# A nanobody against a phage baseplate plug family protein

A tyrosine on one of the target's strands marks this site, set among isoleucine and valine side chains and bordered by loops that carry aspartates. The target is a phage baseplate plug family protein from Enterobacterales, possibly a single domain of it, and the binder is a nanobody (VHH). Every structure and every effect on binding reported here comes from computation, not experiment.

Target sequence: MTSSVSRLPLTTENQEFDSSISGVTYKFRLLWRGEFWTLDMMDSSGDAIINGIPLVTGVDLLGQYAHLSLGFSLYVINSTGDDDPTDTTLGVTSNLYIVTE

Starting binder: DVQLVESGGGLVQPGGSLRLSCAASGDFSRIHLMGWYRQAPGKQRELVATISNRGSTRYADSVKGRFTISRDNAKNTVYLQMNSLRPEDTAVYYCNALYLDDDDDLEAYWGQGTLVTVSS

Structure prediction before any mutation:
């Protein structure tokens, strides 16, 4: 059994973009907080779904939000190790992936 | 391709313990992250624990202090030691593996699941 996986096109700057996942449009906002990144996830109208998710490597960022029934997982994977993304590595060696069944 | 086979599920009383195994076949040198999810009847699949190829572990808050994930690279197997089991831990437990290639493309593989029932 395999899943569909896509990589979100991130840069090392604070950023906001839309992404369509299984036909549903979400807005994502990435903010550098001085030592770590946070992810905000909003619906297509800009209303918050989850705010302030820390970007942590090697865990499903949505793992404790199963009750929201979103239907996908988010992983940060660092190709060079286990370190969390920094303001020089996000979108370079540390990438954010959407995993859908 | 990677195939994952879970085992070790069963019926256990509250407060008891079980150890789940996930044996992986194929090229294990490219598996970046392995983990366990669980799905209770009528609920969405939720994360339980992950372990990286370097041994870093992460746990869901609901299982911290009770569950331990570990990896035996010689046997290409990941384990979930589940202690102090509660009825709310009843679920089908799925192993997964995330495989990262040289182009930073990720592939995800899932096992077929093993049932854990916690009931007096």
């Amino acid at each position: 059994m395999t899943s569909s996986v896509s990589r979100l096109p991130l840069t090392t700057e604070n950023q906001e973009f839309d992404s369509s996942i299984s036909g549903v449009t979400y807005k994502f906002r990435l903010l550098w907080r001085g030592e770590f990144w946070t992810l905000d996830m909003m619906d297509s109208s800009g209303d918050a779904i989850i705010n302030g998710i820390p970007l942590v490597t090697g865990v499903d960022l949505l793992g404790q939000y199963a009750h929201l029934s979103l239907g996908f997982s988010l992983y940060v994977i660092n190709s060079t190790g286990d370190d969390d993304p920094t303001d020089t590595t996000l979108g370079v060696t540390s990438n954010l992936y959407i995993v859908t069944e | 391709d990677v195939q994952l086979v879970e085992s070790g599920g069963g019926l256990v009383q509250p407060g008891g313990s079980l150890r789940l195994s996930c044996a992986a076949s194929g090229d294990f040198s490219r598996i970046h992250l392995m983990g366990w999810y669980r799905q209770a009847p009528g609920k969405q699949r939720e994360l339980v624990a992950t372990i990286s190829n370097r041994g870093s572990t992460r746990y869901a808050d609901s299982v911290k202090g009770r569950f331990t994930i570990s990896r035996d690279n010689a046997k290409n197997t990941v384990y979930l030691q589940m202690n102090s089991l509660r009825p709310e831990d009843t679920a089908v437990y799925y192993c997964n593996a995330l495989y990262l290639d040289d182009d930073d493309d990720l592939e995800a593989y899932w096992g077929q699941g093993t049932l854990v029932t916690v009931s007096s």

Numbering is sequential along each chain and follows no antibody scheme. Edits always refer to the binder, and each round modifies the best design so far.

## Round 1: L33F/S56K/R58Y

Leu33 in CDR1 contacts target Gly58 and Tyr75. In CDR2, Ser56 hydrogen-bonds to target Asp82, while Arg58 touches target Val59 and forms a salt bridge with Asp84. The edits are flagged for a predicted affinity loss and dropped.

Phe33 trades target Tyr75 for Ile77, Lys56 takes over the Asp84 bridge, and Tyr58 keeps only Val59. Losing the bond from position 56 to Asp82 may contribute, but no edit is isolated.

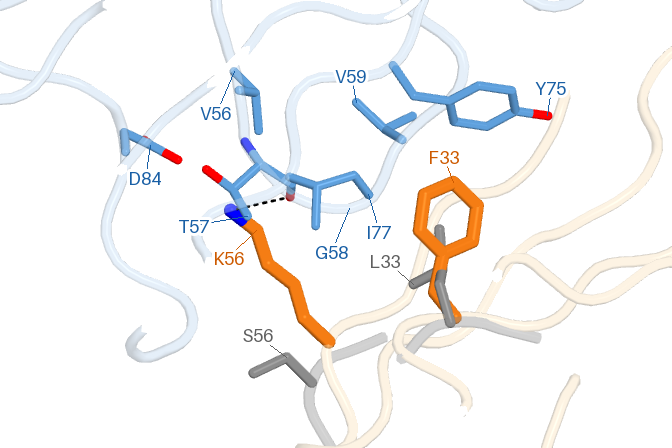
L33F and S56K near target Gly58, Tyr75, Ile77 and Asp84, with old side chains gray, new ones orange and target residues blue. Each close-up shows one of several predicted models, with close polar atoms joined by dashes; only those that persist from model to model count as bonds in the text.

## Round 2: H32Q/L98F/E107S

His32 in CDR1 rests against target Ile77. In CDR3, Leu98 contacts target Tyr75 and Glu107 grazes Val5. Together these edits strengthen predicted binding, and all are carried forward.

Gln32 and Ser107 keep their predecessors' contacts, while Phe98 reaches target Val99 as well as Tyr75. The larger ring plausibly covers this hydrophobic surface better, although the gain belongs to the set.

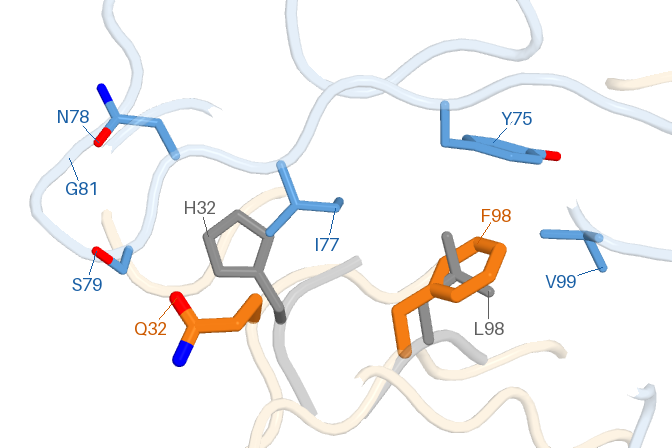
H32Q and L98F near target Tyr75, Ile77 and Val99.

## Round 3: L33N/S52M/L106F

Leu33 now touches target Gly58 and Ile77, Ser52 in CDR2 hydrogen-bonds to target Asp82, and Leu106 in CDR3 lies against target Val5, Ile77 and Tyr97. The edits appear to hurt modelled binding badly and are discarded.

Asn33 bonds to the target's Gly58 backbone but leaves Ile77, Met52 offers Asp82 only nonpolar contact, and Phe106 loses Val5. Binder residues 103 and 104 also lose their backbone bonds to target Arg7, suggesting a displaced CDR3.

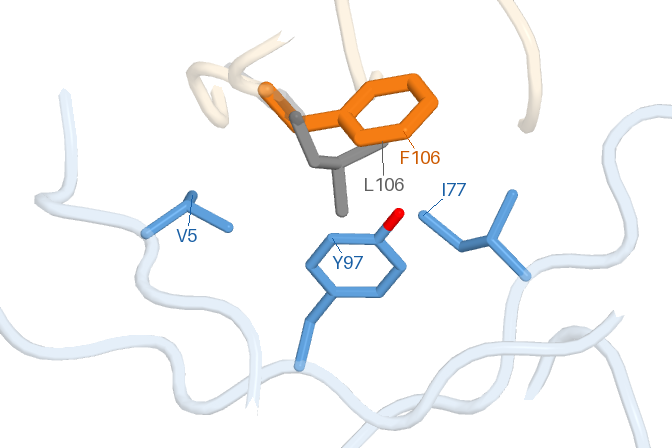
L106F near target Val5, Ile77 and Tyr97.

## Round 4: R54L/S56R/L106Y

Arg54 in CDR2 bonds to the backbone of target Thr80 and touches Gly81 and Asp82. Ser56 also touches Asp82, and Leu106 spans target Val5, Ile77 and Tyr97. The edited binder is expected to hold on about as tightly as the best design so far, which stays in place.

Leu54 gives up the Thr80 bond, while Arg56 bonds to the Asp82 backbone and pairs with target Asp84, perhaps compensating. Tyr106 misses Val5 just as phenylalanine did, so that loss alone seems insufficient to explain round 3.

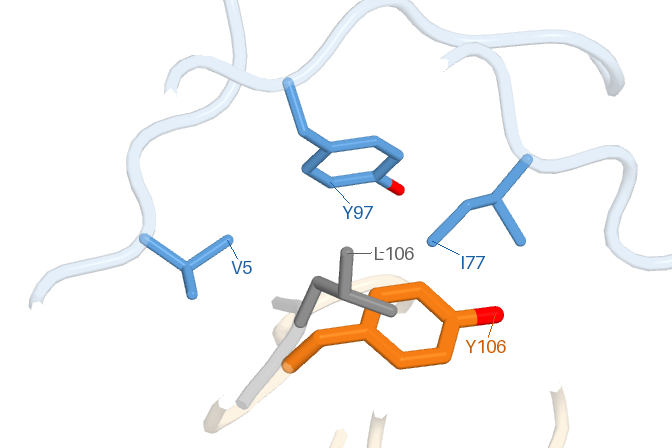
L106Y near target Val5, Ile77 and Tyr97.

## Round 5: Q32R/D105Q/L106I

Gln32 touches target Ile77, Asp105 in CDR3 forms a salt bridge with target Arg7, and Leu106 covers the Val5, Ile77 and Tyr97 patch. Predicted binding is much weakened, and the edits are set aside.

Arg32 keeps Ile77, but neutral Gln105 finds no stable partner and Ile106 loses Val5. Backbone bonds from binder Asp103 to target Arg7 and from Asp104 to Tyr97 also vanish, so the CDR3 tip is probably less well seated.

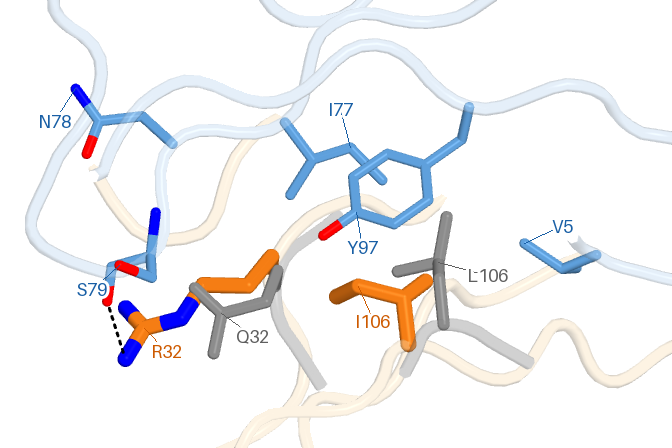
L106I and Q32R near target Val5, Ile77 and Tyr97.

## Round 6: R58K/L106M/A108G

Arg58 bonds to the backbone of target Thr57, touches Val59 and pairs with Asp84. Leu106 occupies its hydrophobic patch, and Ala108 in CDR3 brushes target Ser3 and Val5. The computed call is a large loss, and nothing is kept.

Lys58 loses only the salt bridge, Met106 retains all of leucine's partners, and Gly108 gains a backbone bond to Ser3. These modest changes explain little. More telling may be that the CDR3 backbone again releases target Arg7.

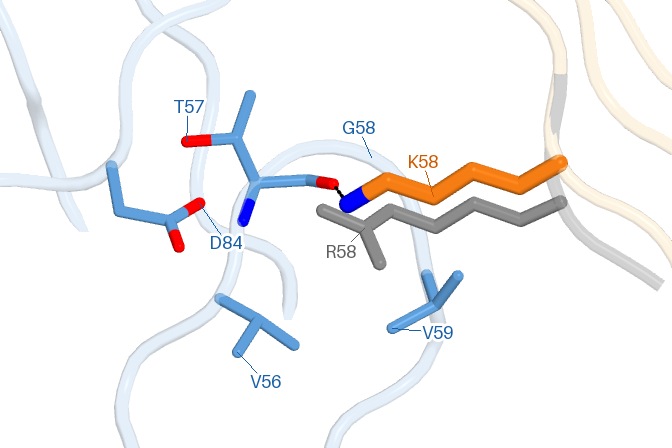
R58K near target Thr57, Val59 and Asp84.

## Round 7: L33N/D104Y/L106E

Leu33 contacts target Gly58 and Ile77, the backbone of Asp104 in CDR3 bonds to target Arg7 and Tyr97, and Leu106 meets Val5, Ile77 and Tyr97. The set is flagged for a severe drop in predicted affinity and rejected.

No reliable bound structure emerges, so new contacts cannot be described. Placing a carboxylate against a hydrophobic patch while making position 33 polar is a plausible cause.

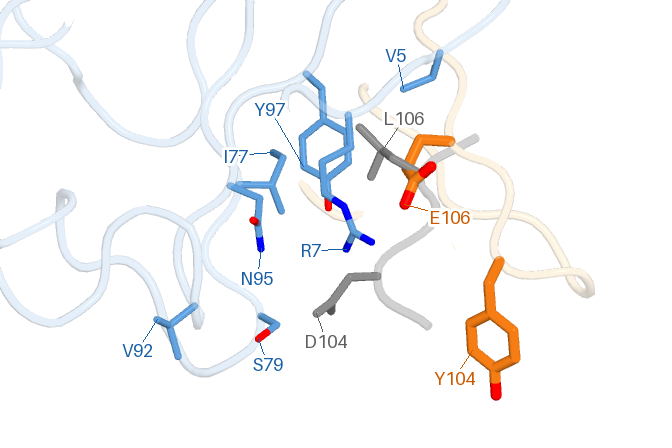
L106E and D104Y near target Val5, Arg7, Ile77 and Tyr97.

## Round 8: S52Y/D104H/L106W

Ser52 bonds to target Asp82, Asp104 holds target Arg7 and Tyr97 through its backbone, and Leu106 sits on the neighboring hydrophobic patch. These edits greatly weaken modelled binding and are not retained.

The binder again cannot be placed with confidence. Introducing bulky rings in both CDR2 and CDR3 may crowd the interface, but no contacts are available to check this.

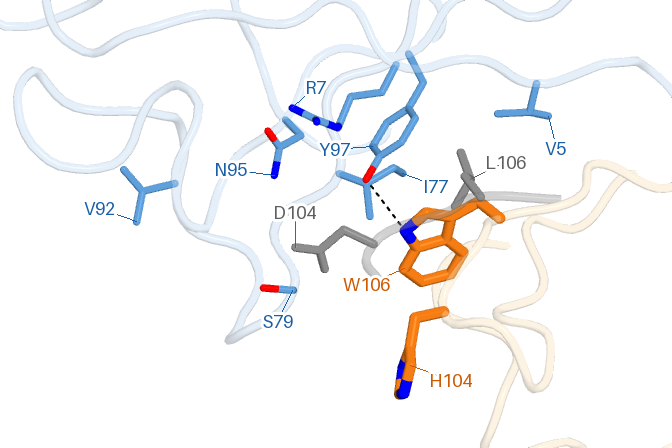
L106W and D104H near target Val5, Arg7, Ile77 and Tyr97.

## Round 9: R54T/D104Y/S107M

Arg54 lies along target Thr80 to Asp82, Asp104 makes backbone bonds to target Arg7 and Tyr97, and Ser107 skims Val5. The edits seem to hurt predicted binding and are dropped.

Thr54 bonds to Asp82, while Met107 has no lasting contact. Tyr104 keeps the Tyr97 bond and reaches target Ser79 but loses Arg7, as does binder Asp105. A looser grip on that arginine is a likely contributor.

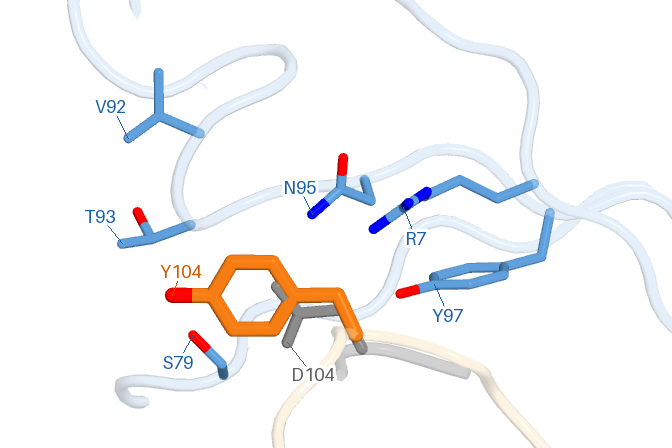
D104Y near target Arg7, Ser79 and Tyr97.

## Round 10: F98L/D104N/L106N

Phe98 covers target Tyr75 and Val99, Asp104 bonds to target Arg7 and Tyr97, and Leu106 contacts Val5, Ile77 and Tyr97. The edited binder is expected to hold on far more loosely than the best design so far, which stands.

Leu98 gives up Val99, Asn104 disengages, and Asn106 retains only Val5. Binder Asp103 and Asp105 also let go of Arg7. CDR3 appears to shed hydrophobic and polar anchors together.

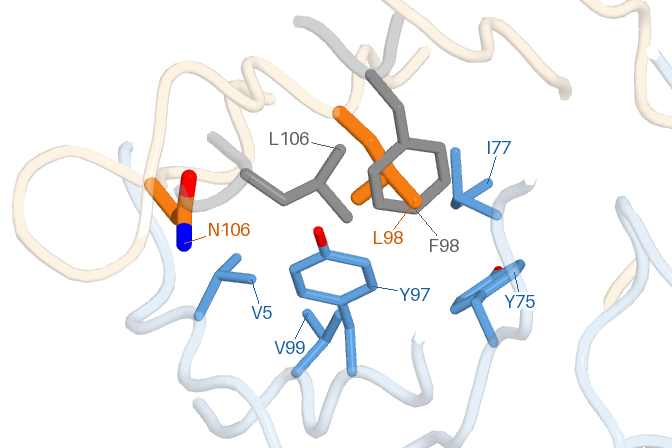
L106N and F98L near target Val5, Tyr75, Ile77, Tyr97 and Val99.

## Round 11: N53R/S56T/R58K

All the edits fall in CDR2. Asn53 has no stable target contact, Ser56 touches target Asp82, and Arg58 engages target Thr57, Val59 and Asp84. Predicted binding improves, and this becomes the best design so far.

Thr56 both touches and hydrogen-bonds to Asp82, a possible source of the gain. Arg53 makes no steady contact, though its charge may suit the acidic loop. Lys58 keeps Thr57 and Val59 without the Asp84 bridge, suggesting that the bridge is dispensable and that R58K alone does not account for round 6.

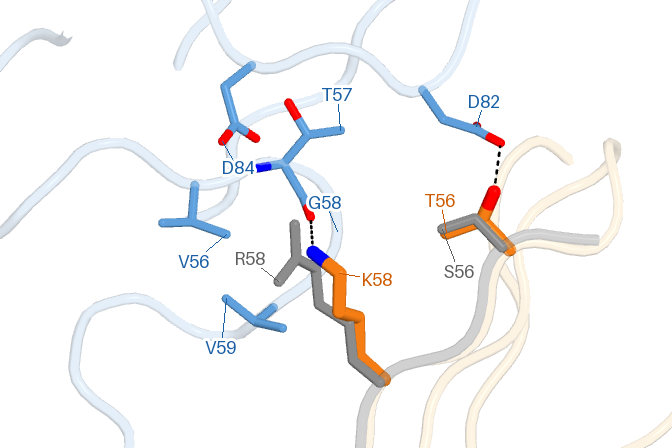
R58K and S56T near target Thr57, Val59, Asp82 and Asp84.

## Round 12: S52T/R54G/D104G

Ser52 bonds to target Asp82, Arg54 rests on Gly81 and Asp82, and the Asp104 backbone bonds to target Arg7 and Tyr97. The computed call is a loss, so the edits are left behind.

Thr52 preserves the hydrogen bond, but both glycines make only glancing contact. Binder framework residue Gln44 also parts from target Ala66 and Ser69. Loosening CDR2 and CDR3 at once may be responsible.

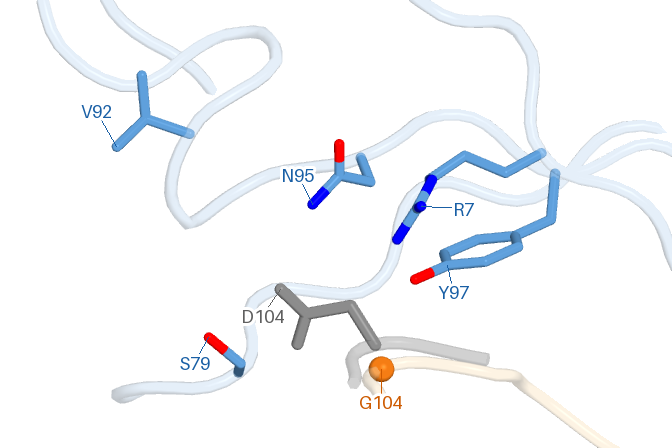
D104G near target Arg7 and Tyr97.

## Round 13: T50S/S52N/A108F

Thr50 in CDR2 bonds to the backbone of target Gly58, Ser52 bonds to target Asp82, and Ala108 lightly touches Ser3 and Val5. The edits are flagged for a large predicted affinity loss and discarded.

Ser50 and Asn52 both lose their hydrogen bonds, and binder Leu33 leaves target Tyr75 and Ile77. Phe108 gains contacts with target Ser3 and Val99, which apparently cannot offset these losses.

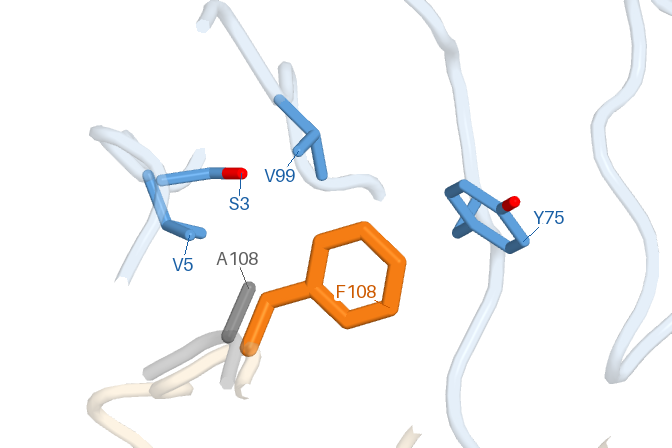
A108F near target Ser3, Val5, Tyr75 and Val99.

## Round 14: T57P/Y99T/D104G

Thr57 in CDR2 and Tyr99 in CDR3 have no regular target partners, while Asp104 bonds through its backbone to target Arg7 and Tyr97. The edits strengthen modelled binding and are carried forward.

Unlike in round 12, Gly104 keeps its backbone bonds, so they do not require the aspartate side chain. Pro57 and Thr99 remain off the interface, and binder Leu47 gains contact with target Asp60. The contacts do little to explain the gain, which may reflect loop shape.

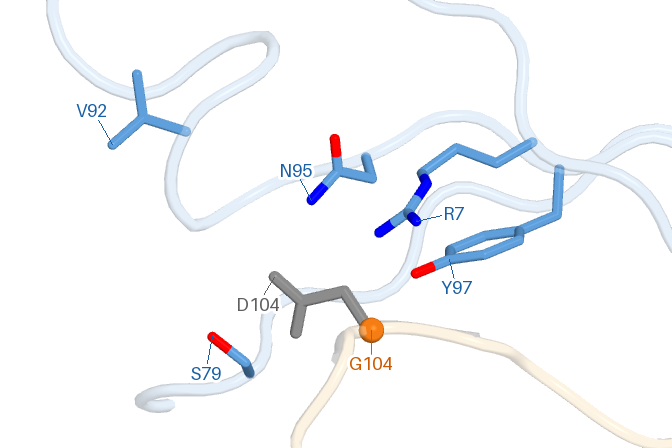
D104G near target Arg7 and Tyr97.

## Round 15: R53Y/T56V/S107A

Arg53 lacks a steady contact, Thr56 touches and bonds to target Asp82, and Ser107 grazes target Val5. The set appears to hurt predicted binding and is not kept.

Tyr53 only brushes target Ser79 to Gly81, and Ala107 behaves like the serine. Val56 matches threonine in shape but has no hydroxyl for Asp82. That missing bond, or the charge removed at position 53, could explain the decline.

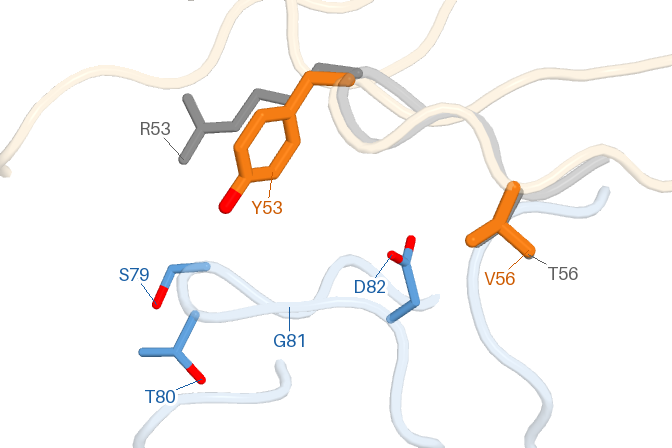
T56V and R53Y near target Ser79, Thr80, Gly81 and Asp82.

## Round 16: F28V/S52T/R54G

Phe28 in CDR1 makes no stable contact, Ser52 bonds to target Asp82, and Arg54 runs along target Thr80 to Asp82. The edited binder is expected to hold on about as tightly as the best design so far, which is retained.

Val28 stays clear of the target, Thr52 keeps the Asp82 bond and adds close contact, and Gly54 gives up nearly all of arginine's interactions. Arg54 thus appears replaceable, and the loss in round 12 probably depends on the surrounding sequence.

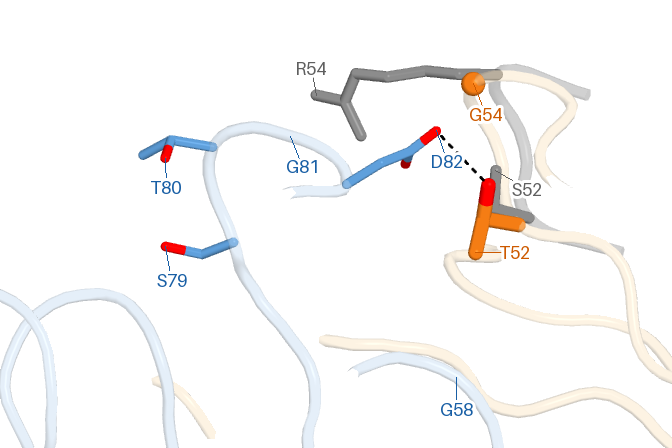
R54G and S52T near target Thr80, Gly81 and Asp82.

## Round 17: L33D/D103Y/L106V

Leu33 contacts target Gly58, Tyr75 and Ile77, the Asp103 backbone in CDR3 bonds to target Arg7, and Leu106 meets Val5, Ile77 and Tyr97. Predicted binding is greatly weakened, and the edits are rejected.

No dependable complex is obtained. As in round 7, a charge replaces a leucine that faces hydrophobic target residues, a plausible cause that cannot be separated from the other edits.

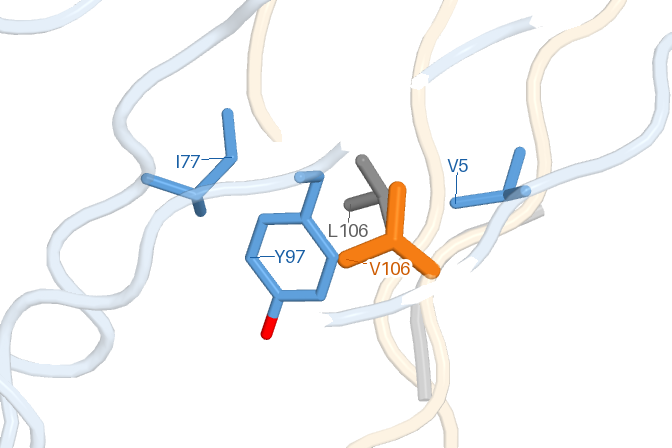
L106V near target Val5, Ile77 and Tyr97.

## The final design and what the target favors

The best design overall comes from round 14 and carries H32Q/N53R/S56T/T57P/R58K/L98F/Y99T/D104G/E107S. It is predicted to bind far better than the starting nanobody, with a confidently modelled interface.

Final binder: DVQLVESGGGLVQPGGSLRLSCAASGDFSRIQLMGWYRQAPGKQRELVATISRRGTPKYADSVKGRFTISRDNAKNTVYLQMNSLRPEDTAVYYCNAFTLDDDGDLSAYWGQGTLVTVSS

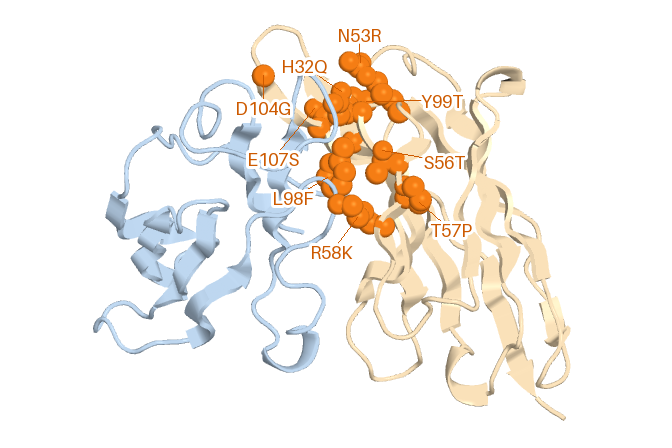
The whole final complex, with the target pale blue, the binder pale orange and side chains that differ from the start as orange spheres.

The predictions favor hydrophobic coverage of the target's strands: binder Leu33 on Tyr75 and Ile77, Phe98 on Tyr75 and Val99, and Leu106 on Val5, Ile77 and Tyr97. Every set that replaces Leu33 fares worse. Every set that replaces Leu106 fares far worse, except the one containing tyrosine. Because edits always come in groups, these are trends and not isolated effects.

At the polar edges, the predictions favor small hydroxyl-bearing side chains: binder Thr50 for the target's Gly58 backbone, and serine or threonine at 52 with threonine at 56 for target Asp82. They also favor a CDR3 tip whose backbone at 103 and 104 reaches target Arg7 and Tyr97, for which glycine at 104 can suffice. The binder's Arg54 and the salt bridge to target Asp84 appear optional.

The changes to avoid, on these predictions, are polar or charged residues at binder positions 33 and 106, larger replacements at 52 such as methionine, asparagine or tyrosine, and combinations that pull the CDR3 backbone away from target Arg7.